This log followed a 75-residue helical minibinder modelled against a CBM-cenC domain-containing protein from Verrucomicrobiota. Every structure and every outcome below came from a prediction model's reading of the interface; nothing was measured at the bench.

Target sequence: MNSSRKCIIAGMVLAGAFCLPAWADELPFVNPGFEQNAEGWKASKEDTANNLSSVQAEAAHSGQFGLRVEQGDGGPGSWMESSRLEVTPGKSYHLSFWARSLNQGGAGVWLMFKDAEGKKVEVPAEMAARQITQGVNAWTEYTMDFVAPQGAEFVTFAVHCYSQRPCLADFDDFSLVAN

Starting binder: MSRRERRLLRLLRRLIRTVPRAREDVEAILSNPRLLRAFIRYFFYYAGPDDQLDDQIYAALIYQYVMEFMKKISQ

Computed backbone of the complex, before any changes:
Amino acid sequence: MNSSRKCIIAGMVLAGAFCLPAWADELPFVNPGFEQNAEGWKASKEDTANNLSSVQAEAAHSGQFGLRVEQGDGGPGSWMESSRLEVTPGKSYHLSFWARSLNQGGAGVWLMFKDAEGKKVEVPAEMAARQITQGVNAWTEYTMDFVAPQGAEFVTFAVHCYSQRPCLADFDDFSLVAN
Amino acid sequence: MSRRERRLLRLLRRLIRTVPRAREDVEAILSNPRLLRAFIRYFFYYAGPDDQLDDQIYAALIYQYVMEFMKKISQ
């Protein structure tokens, strides 16, 4: 049991509907649904130079806007990174987001940690990324469960489509919860 | 061997050191030249060379494709 004093729904993710338990803390994710355009999100130089990531009405899962990632053949890959969120070493977190893949291109979400000085803290590769399923046009909820490593003070998340192949994918409605 | 292939090999070796559950699969790939060549083609086709990603981030992508590749060839 993930929580011995709680009801049977104390697992990491429950089927059908995600309900926040009374002990869970939602972190103050900046502009998680893109309703303030790209505020709080920063594209890489290659992404910006090629206009790969953009906020669009057509990319909305909820509200008016979502993030569209689009690139043609031979592209450099996109990178659109969130504002940082404070984490506590050893604490567990649950990220969720909604996405859809409109072609056969690869895309997903990466997480990165930094320490108090802003230096990178290594992420175990098995928890560092969540690929979305290529070609699944239906809006689907994806999740990442992770434990903040020793030394980590901050986490960021990046929406990334892979280089070389065409990609068309939409992302919206990010949520980070401390467990 | 290309610069991109050398980087991939270096990061595959990093996974052996840093991800215990991937060690056996990565060692199998690295020890068999035909399997390594097949993995390189597979990875660059689906994930691309991604020259601008730092090594830690790129290693996570490589790990995902090691697991997918090994699952696929076991079917």
């Amino acid at each position: 049991m993930n929580s011995s004093r709680k009801c049977i729904i104390a697992g990491m993710v429950l089927a059908g509907a995600f309900c926040l338990p009374a002990w869970a803390d939602e972190l103050p994710f900046v502009n998680p649904g893109f309703e303030q355009n790209a505020e709080g999100w920063k594209a890489s130089k290659e992404d910006t130079a090629n206009n790969l990531s953009s906020v669009q009405a057509e990319a909305a899962h909820s509200g008016q806007f979502g993030l569209r990632v689009e690139q043609g053949d031979g592209g450099p890959g996109s990178w659109m990174e969130s504002s940082r969120l404070e984490v506590t070493p050893g604490k567990s977190y649950h990220l969720s987001f909604w996405a859809r893949s409109l072609n056969q291109g690869g895309a997903g979400v990466w997480l990165m940690f930094k320490d108090a000085e802003g230096k990178k803290v290594e992420v175990p590769a098995e928890m560092a990324a969540r690929q979305i399923t290529q070609g699944v046009n239906a809006w689907t909820e994806y999740t990442m469960d992770f434990v903040a490593p020793q030394g980590a003070e901050f986490v960021t998340f990046a929406v990334h489509c892979y280089s070389q192949r065409p990609c068309l994918a939409d992302f919206d409605d990010f949520s980070l919860v401390a467990n | 061997m290309s610069r991109r292939e050398r980087r991939l090999l270096r990061l595959l070796r990093r996974l052996i050191r840093t991800v215990p559950r991937a060690r056996e699969d990565v060692e199998a790939i690295l020890s068999n030249p035909r399997l390594l060549r097949a993995f390189i083609r597979y990875f660059f086709y689906y994930a691309g060379p991604d020259d601008q990603l730092d090594d830690q981030i790129y290693a996570a992508l490589i790990y995902q494709y090691v697991m997918e590749f090994m699952k696929k060839i076991s079917q």

The starting design was the first parent sequence. It met the target mainly through its fourth helix and the loop before it. On that helix, Ile57 and Leu61 lay against the target's Trp110, while Tyr65 hydrogen-bonded to Gln131. In the loop, Leu53 touched Trp79 and His160, Asp50 hydrogen-bonded to His160, and Asp54 formed a salt bridge with Lys120. On helix 1, Arg14 paired with Glu122. On helix 3, Tyr45 rested on Arg165.

## Round 1: V19K + R21L + D54T

Three swaps went in together. In a loop, Val19 touched the target's Glu126; Arg21, on helix 2, only brushed that residue. Asp54 held the salt bridge with Lys120.

The V19K + R21L + D54T variant was predicted to be a much weaker binder than the parent sequence, which stayed in place. The model could not place the new side chains reliably. Threonine carries no charge, so losing the pairing with Lys120 may have contributed.

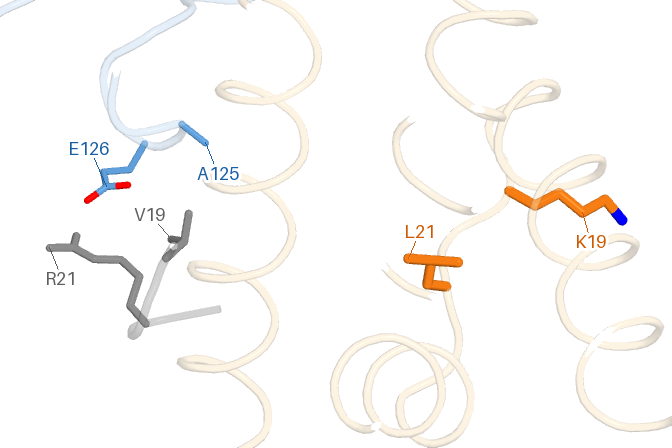
Close-up of V19K and R21L laid onto the earlier design's pose, with the old side chains gray, the new ones orange and target residues Ala125 and Glu126 blue. These views use one predicted model apiece and draw its polar contacts as dashes; the description keeps to bonds found in a majority of the models.

## Round 2: A47R + A60T

Ala47, on helix 3, sat lightly against the target's Tyr162 and Ser163. Ala60, on helix 4, made slight contact with Trp110, Ala125 and Ala128.

The A47R + A60T mutant was expected to bind the target far less avidly than the parent sequence, so neither swap was kept. No trustworthy arrangement of the interface emerged. Both new side chains are larger and more polar than alanine, which probably suited these close, partly apolar contacts poorly.

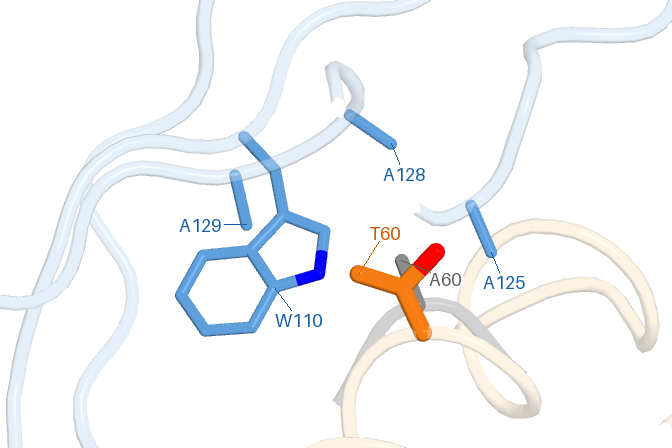
Close-up of A60T with target residues Trp110, Ala125, Ala128 and Ala129.

## Round 3: L15K + Y46I

Leu15, on helix 1, grazed the target's Ala125. Tyr46, on helix 3, lightly touched Tyr162 and Arg165.

By the model's prediction, there was reason to expect that L15K + Y46I made binding to the target much weaker. The parent sequence was unchanged. The modelled interface was too uncertain to assign new contacts, though placing lysine's charge beside Ala125 may have been unfavorable.

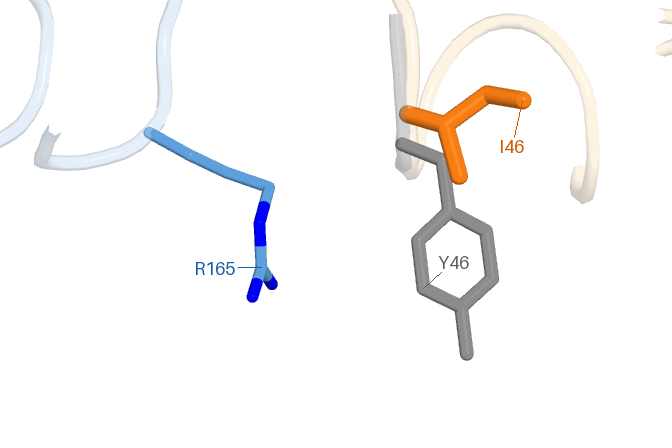
Close-up of Y46I laid onto the earlier design's pose, with target residue Arg165.

## Round 4: R14I + Y45N

Arg14 supplied the salt bridge to the target's Glu122, and the ring of Tyr45 lay on Arg165.

Introducing R14I + Y45N into the binder decreased its predicted affinity for the target, and the parent sequence was retained. Ile14 found no lasting partner, while Asn45 kept only a backbone hydrogen bond to Arg165. Asp50 gained a hydrogen bond to Ser163, but Tyr63 lost its contact with Ala125. The likeliest reason was the missing charge pair with Glu122, though the swaps were not separated.

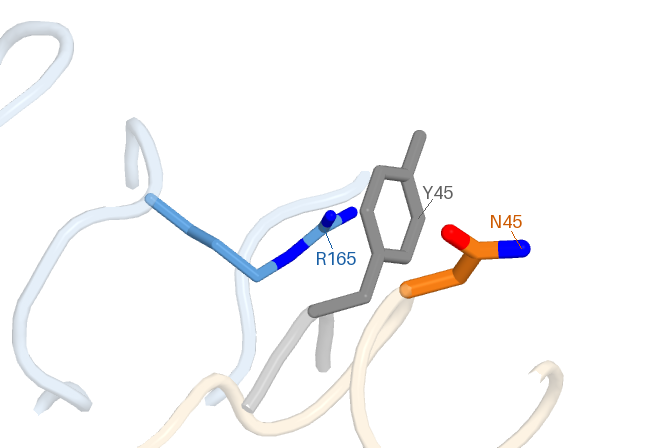
Close-up of Y45N with target residue Arg165.

## Round 5: A47V + Q64I

Ala47 still had its light contact with Tyr162 and Ser163. Gln64, on helix 4, sat loosely near the target's Ala129 and Gln131.

The binder was changed by A47V + Q64I. What followed for predicted binding was a large enhancement, and both swaps were carried forward in a new parent sequence. Val47 settled against Tyr162 and Ile64 against Gln131. Ala60 also moved into closer contact with Trp110, although Asp50 lost its hydrogen bond to His160. The added apolar surface probably helped, but the pair shared the credit.

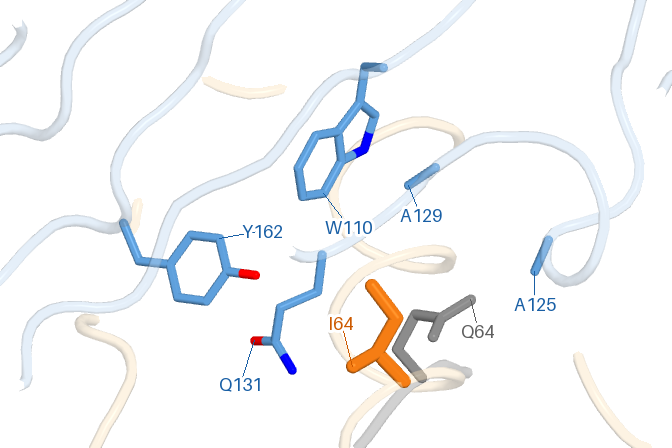
Close-up of Q64I with target residues Trp110, Ala125, Ala129, Gln131 and Tyr162.

## Round 6: F44N + I57D

Phe44, on helix 3, made a backbone hydrogen bond to Gln164. Ile57, on helix 4, pressed against Trp79 and Trp110 and also made a backbone hydrogen bond to Trp110.

The F44N + I57D variant was predicted to be a much weaker binder than the parent sequence, and both swaps were dropped. Neither new residue could be placed with confidence. Aspartate's negative charge was probably a poor substitute for isoleucine between two tryptophans.

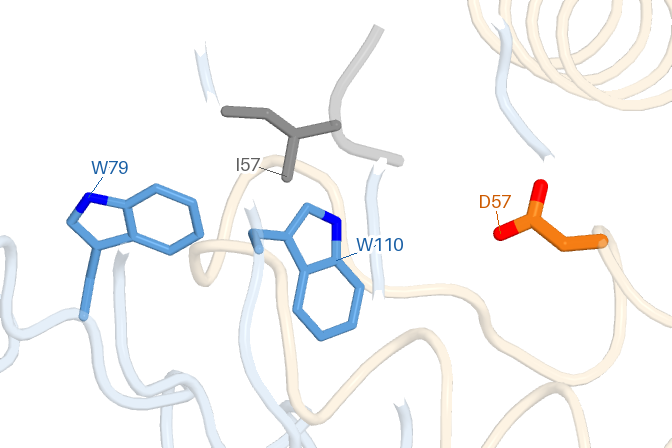
Close-up of I57D laid onto the earlier design's pose, with target residues Trp79 and Trp110.

## Round 7: F44N + I57A

The same two positions were changed in the same parent sequence, again replacing Phe44 with asparagine but now giving position 57 a small, uncharged alanine.

The F44N + I57A mutant was expected to bind the target more avidly than the parent sequence, and both swaps were carried forward. Ala57 kept the backbone hydrogen bond to Trp110 but lost the side-chain contacts, while Asn44 only skimmed Arg165. Asp50 regained its hydrogen bond to His160. With F44N common to both rounds, the comparison isolated alanine as the better choice over aspartate at 57, presumably because it brought no charge to the tryptophans.

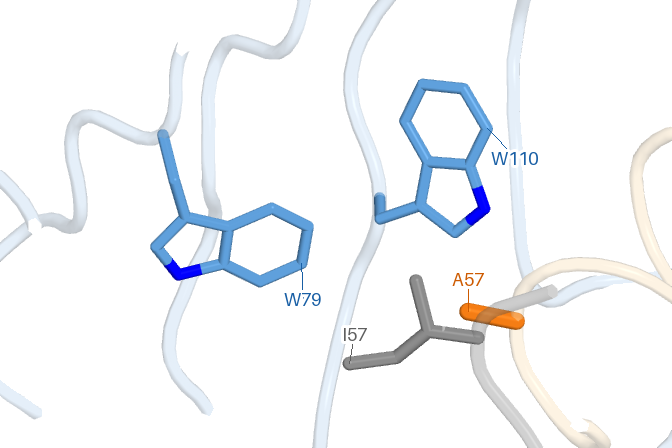
Close-up of I57A with target residues Trp79 and Trp110.

## Round 8: V19N + D50V

Val19 touched Glu126. In the loop after helix 3, Asp50 hydrogen-bonded to His160 and Ser163 and also lay against Tyr162.

There was reason to expect, from the prediction, that V19N + D50V made binding neither appreciably stronger nor weaker. The parent sequence stayed as it was. Asn19 made only glancing contact with Ala125 and Glu126. Val50 gave up the polar contacts but still met Tyr162, and that apolar contact may have offset part of the loss.

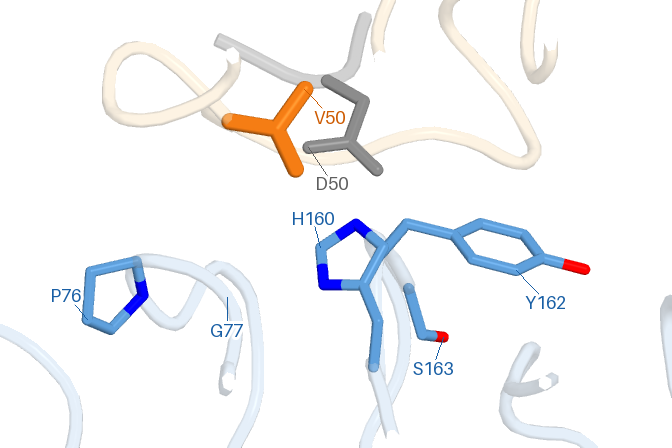
Close-up of D50V with target residues Pro76, Gly77, His160, Tyr162 and Ser163.

## Round 9: R14K + Y46N + L61A

Arg14 paired with Glu122. Tyr46 made backbone hydrogen bonds to Gln134 and Arg165, and Leu61, on helix 4, touched Trp110 and Tyr162.

Introducing R14K + Y46N + L61A into the binder increased its predicted affinity for the target, and all three swaps joined the parent sequence. Lys14 preserved the salt bridge, as its positive charge would allow. Asn46 made only faint contacts, and Ala61 kept Tyr162 but not Trp110. Tyr45 gained a side-chain hydrogen bond to Arg165 and rested on it again. These contacts did not show which swap mattered most.

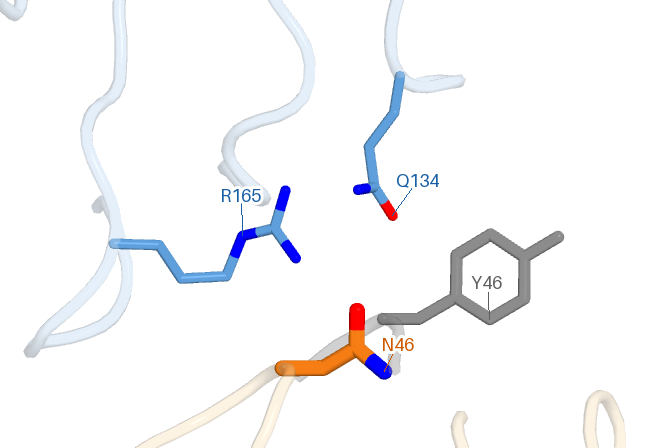
Close-up of Y46N with target residues Gln134 and Arg165.

## Round 10: R21K + D50E

Arg21 lightly touched Glu126, while Asp50 held its hydrogen bonds to His160 and Ser163 and its contact with Tyr162.

The binder was changed by R21K + D50E. What followed for predicted binding was no clear net effect, so the parent sequence was kept. Lys21 lay closer against Glu126. Glu50 retained the hydrogen bonds to His160 and Ser163, plausibly because it carried the same acidic group on a longer side chain.

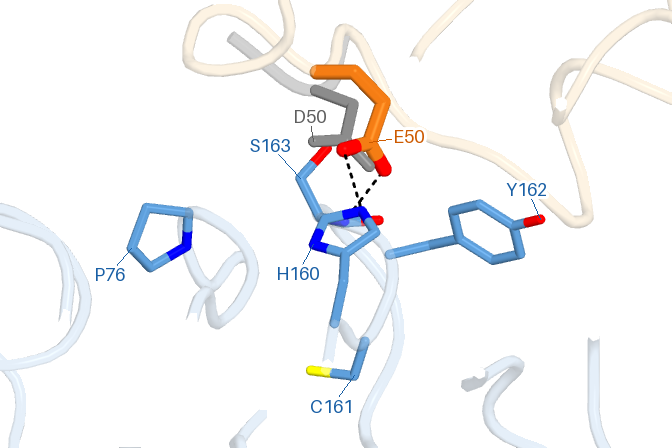
Close-up of D50E with target residues Pro76, His160, Cys161, Tyr162 and Ser163.

## Round 11: P49Y + D50L

Pro49 sat loosely beside Ser163 and Gln164. Its neighbor Asp50 supplied the polar contacts to His160 and Ser163.

The P49Y + D50L variant was predicted to be a much weaker binder than the parent sequence, which remained in use. The model gave no dependable placement for either residue. Leucine could not replace aspartate's side-chain hydrogen bonds, but Val50 had been tolerated without them, so the large tyrosine at 49 may have mattered too.

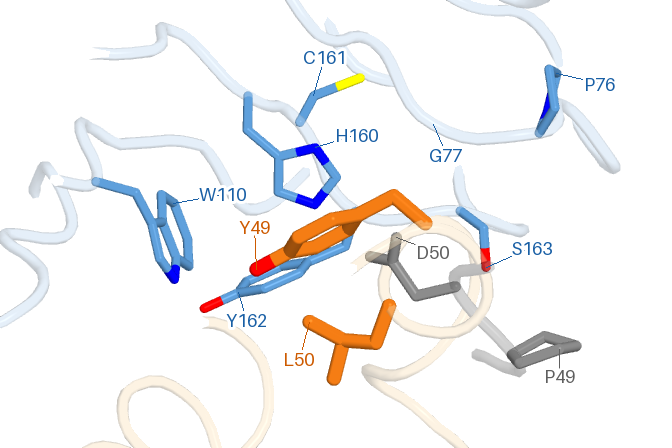
Close-up of P49Y and D50L laid onto the earlier design's pose, with target residues Pro76, Gly77, Trp110, His160, Cys161, Tyr162 and Ser163.

## Round 12: D50S + L53M + Y63D

Asp50 kept its polar contacts with His160 and Ser163. Leu53 nestled among Trp79, Trp110, His160 and Tyr162, and Tyr63, on helix 4, touched Glu126.

The D50S + L53M + Y63D mutant was expected to bind the target far less avidly than the parent sequence; none of its swaps was adopted. The predicted contacts were too uncertain to interpret individually. Asp63 would have put a negative charge near the target's negative Glu126, a possible source of repulsion.

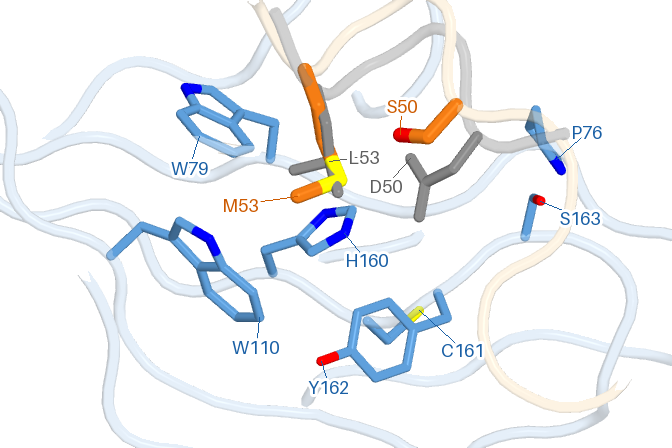
Close-up of D50S and L53M with target residues Pro76, Trp79, Trp110, His160, Cys161, Tyr162 and Ser163.

## Round 13: L53M + A59P + A61L

Leu53 occupied the same aromatic surroundings. On helix 4, Ala59 brushed Ala125 and Ala61 touched Tyr162.

There was reason to expect, by prediction, that L53M + A59P + A61L made binding to the target much weaker. The parent sequence was retained. No reliable interface was produced. Proline commonly disrupts helices, so A59P was a likely contributor, though the round could not isolate it.

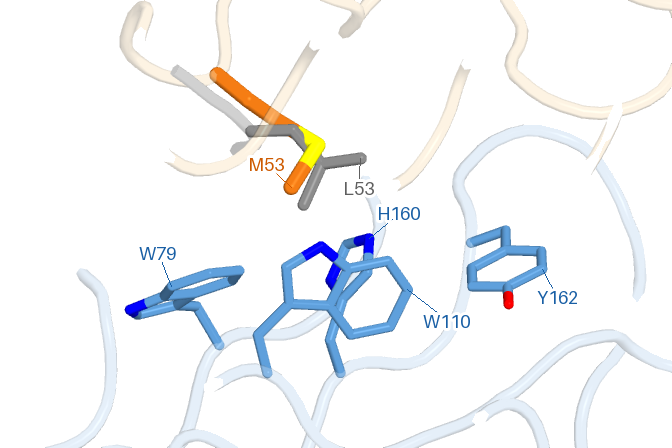
Close-up of L53M with target residues Trp79, Trp110, His160 and Tyr162.

## Round 14: D50A + L53P

Asp50 again provided contacts to His160, Tyr162 and Ser163, and Leu53 touched both tryptophans, His160 and Tyr162.

Introducing D50A + L53P into the binder sharply decreased its predicted affinity for the target, and the parent sequence stood. Ala50 had only slight contact with Pro76 and Ser163, while Pro53 had no lasting target contact. Gln52 also lost its hydrogen bond to Ser44. The likely reason was the combined loss of polar contacts at 50 and apolar contact at 53.

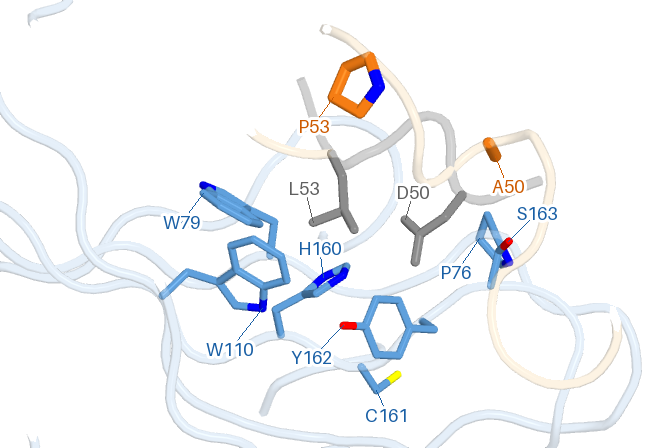
Close-up of D50A and L53P with target residues Pro76, Trp79, Trp110, His160, Cys161, Tyr162 and Ser163.

## Round 15: N46R + I64Q

Asn46 lightly touched Gln134, Tyr162 and Arg165. Ile64 lay against Ala129 and Gln131.

The binder was changed by N46R + I64Q. What followed for predicted binding was severe impairment, and neither swap was kept. Arg46 reached Gln134, and Gln64 even added a side-chain hydrogen bond to the backbone of Ala129. Tyr45, however, lost its side-chain hydrogen bond to Arg165. Bringing Arg46 near the target's like-charged Arg165 may have been costly, but the contacts did not fully explain so large a drop.

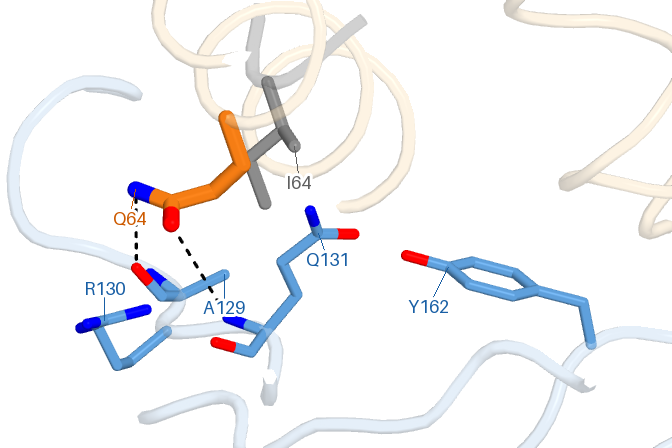
Close-up of I64Q with target residues Ala129, Arg130, Gln131 and Tyr162.

## Round 16: Q56I + I64V

Gln56, on helix 4, touched Glu122 and Val123 and hydrogen-bonded to the backbone of Val123. Ile64 rested on Ala129 and Gln131.

The Q56I + I64V variant was predicted to be about as strong a binder as the parent sequence, which was left unchanged. Ile56 kept contact with Glu122 but lost the hydrogen bond. Val64 still met Gln131, and Tyr63 gained contact with Ala125. Valine's similar apolar character probably made it an acceptable stand-in for isoleucine.

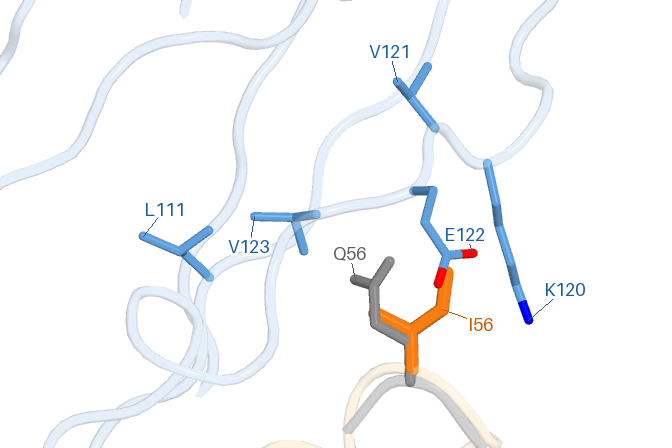
Close-up of Q56I with target residues Leu111, Lys120, Val121, Glu122 and Val123.

## Round 17: K14Q + V47F + A60S

Lys14 held the salt bridge to Glu122. Val47 touched Tyr162 and hydrogen-bonded through its backbone to Ser163, and Ala60 lay against Ala125 and Ala128.

The K14Q + V47F + A60S mutant was expected to bind the target far less avidly than the parent sequence, so all three swaps were rejected. Gln14 made no durable contact. Phe47 still met Tyr162 but lost the hydrogen bonds to Ser163, while Ser60 gained one to the backbone of Ala125. Losing the charge pair at 14 was one plausible reason among the three changes.

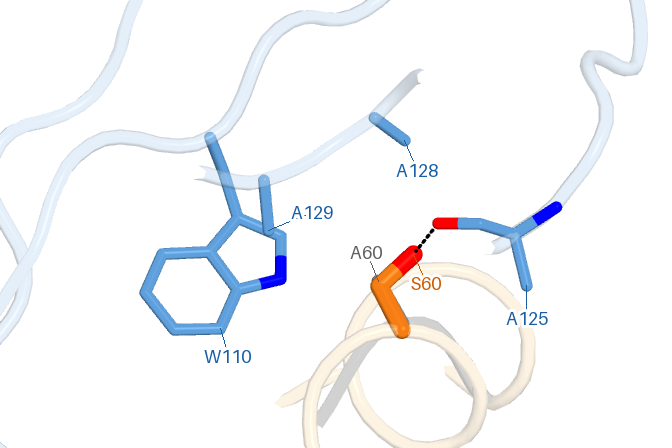
Close-up of A60S with target residues Trp110, Ala125, Ala128 and Ala129.

## Where the design ended

The best design was the parent sequence set in round 9, carrying R14K, F44N, Y46N, A47V, I57A, L61A and Q64I. It was predicted to bind far more strongly than the starting design.

Final binder: MSRRERRLLRLLRKLIRTVPRAREDVEAILSNPRLLRAFIRYFNYNVGPDDQLDDQAYAAAIYIYVMEFMKKISQ

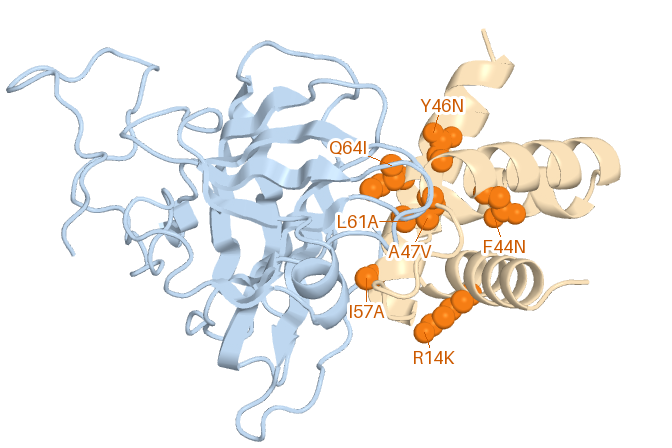
The whole final complex, with the target pale blue, the binder pale orange and the side chains that differ from the start shown as orange spheres.

## What this target wants from a binder

The predictions favored a positive residue at 14 to face the target's Glu122: arginine and lysine both made the salt bridge, while isoleucine and glutamine appeared only in weakened combinations. Asp54, opposite Lys120, looked worth keeping, though its one replacement came with other swaps.

Leu53 offered apolar contact to Trp79, Trp110, His160 and Tyr162. Every combination that replaced it fared much worse, but none tested it alone. Beside it, position 50 was more forgiving: glutamate and valine each appeared in variants that held level, so aspartate was useful but not strictly required.

On helix 4, the predictions favored small, uncharged alanine over aspartate at 57, beside the tryptophans. Alanine also served at 60 and 61, and isoleucine or valine suited 64, near Gln131. On helix 3, valine at 47 suited Tyr162, while Tyr45 was best left to engage Arg165.

The patterns to avoid were acidic side chains near the tryptophans or Glu126, extra positive charge near Arg165, and proline within helix 4. Apart from the aspartate-to-alanine comparison at 57, these remained cautious readings of swaps made together.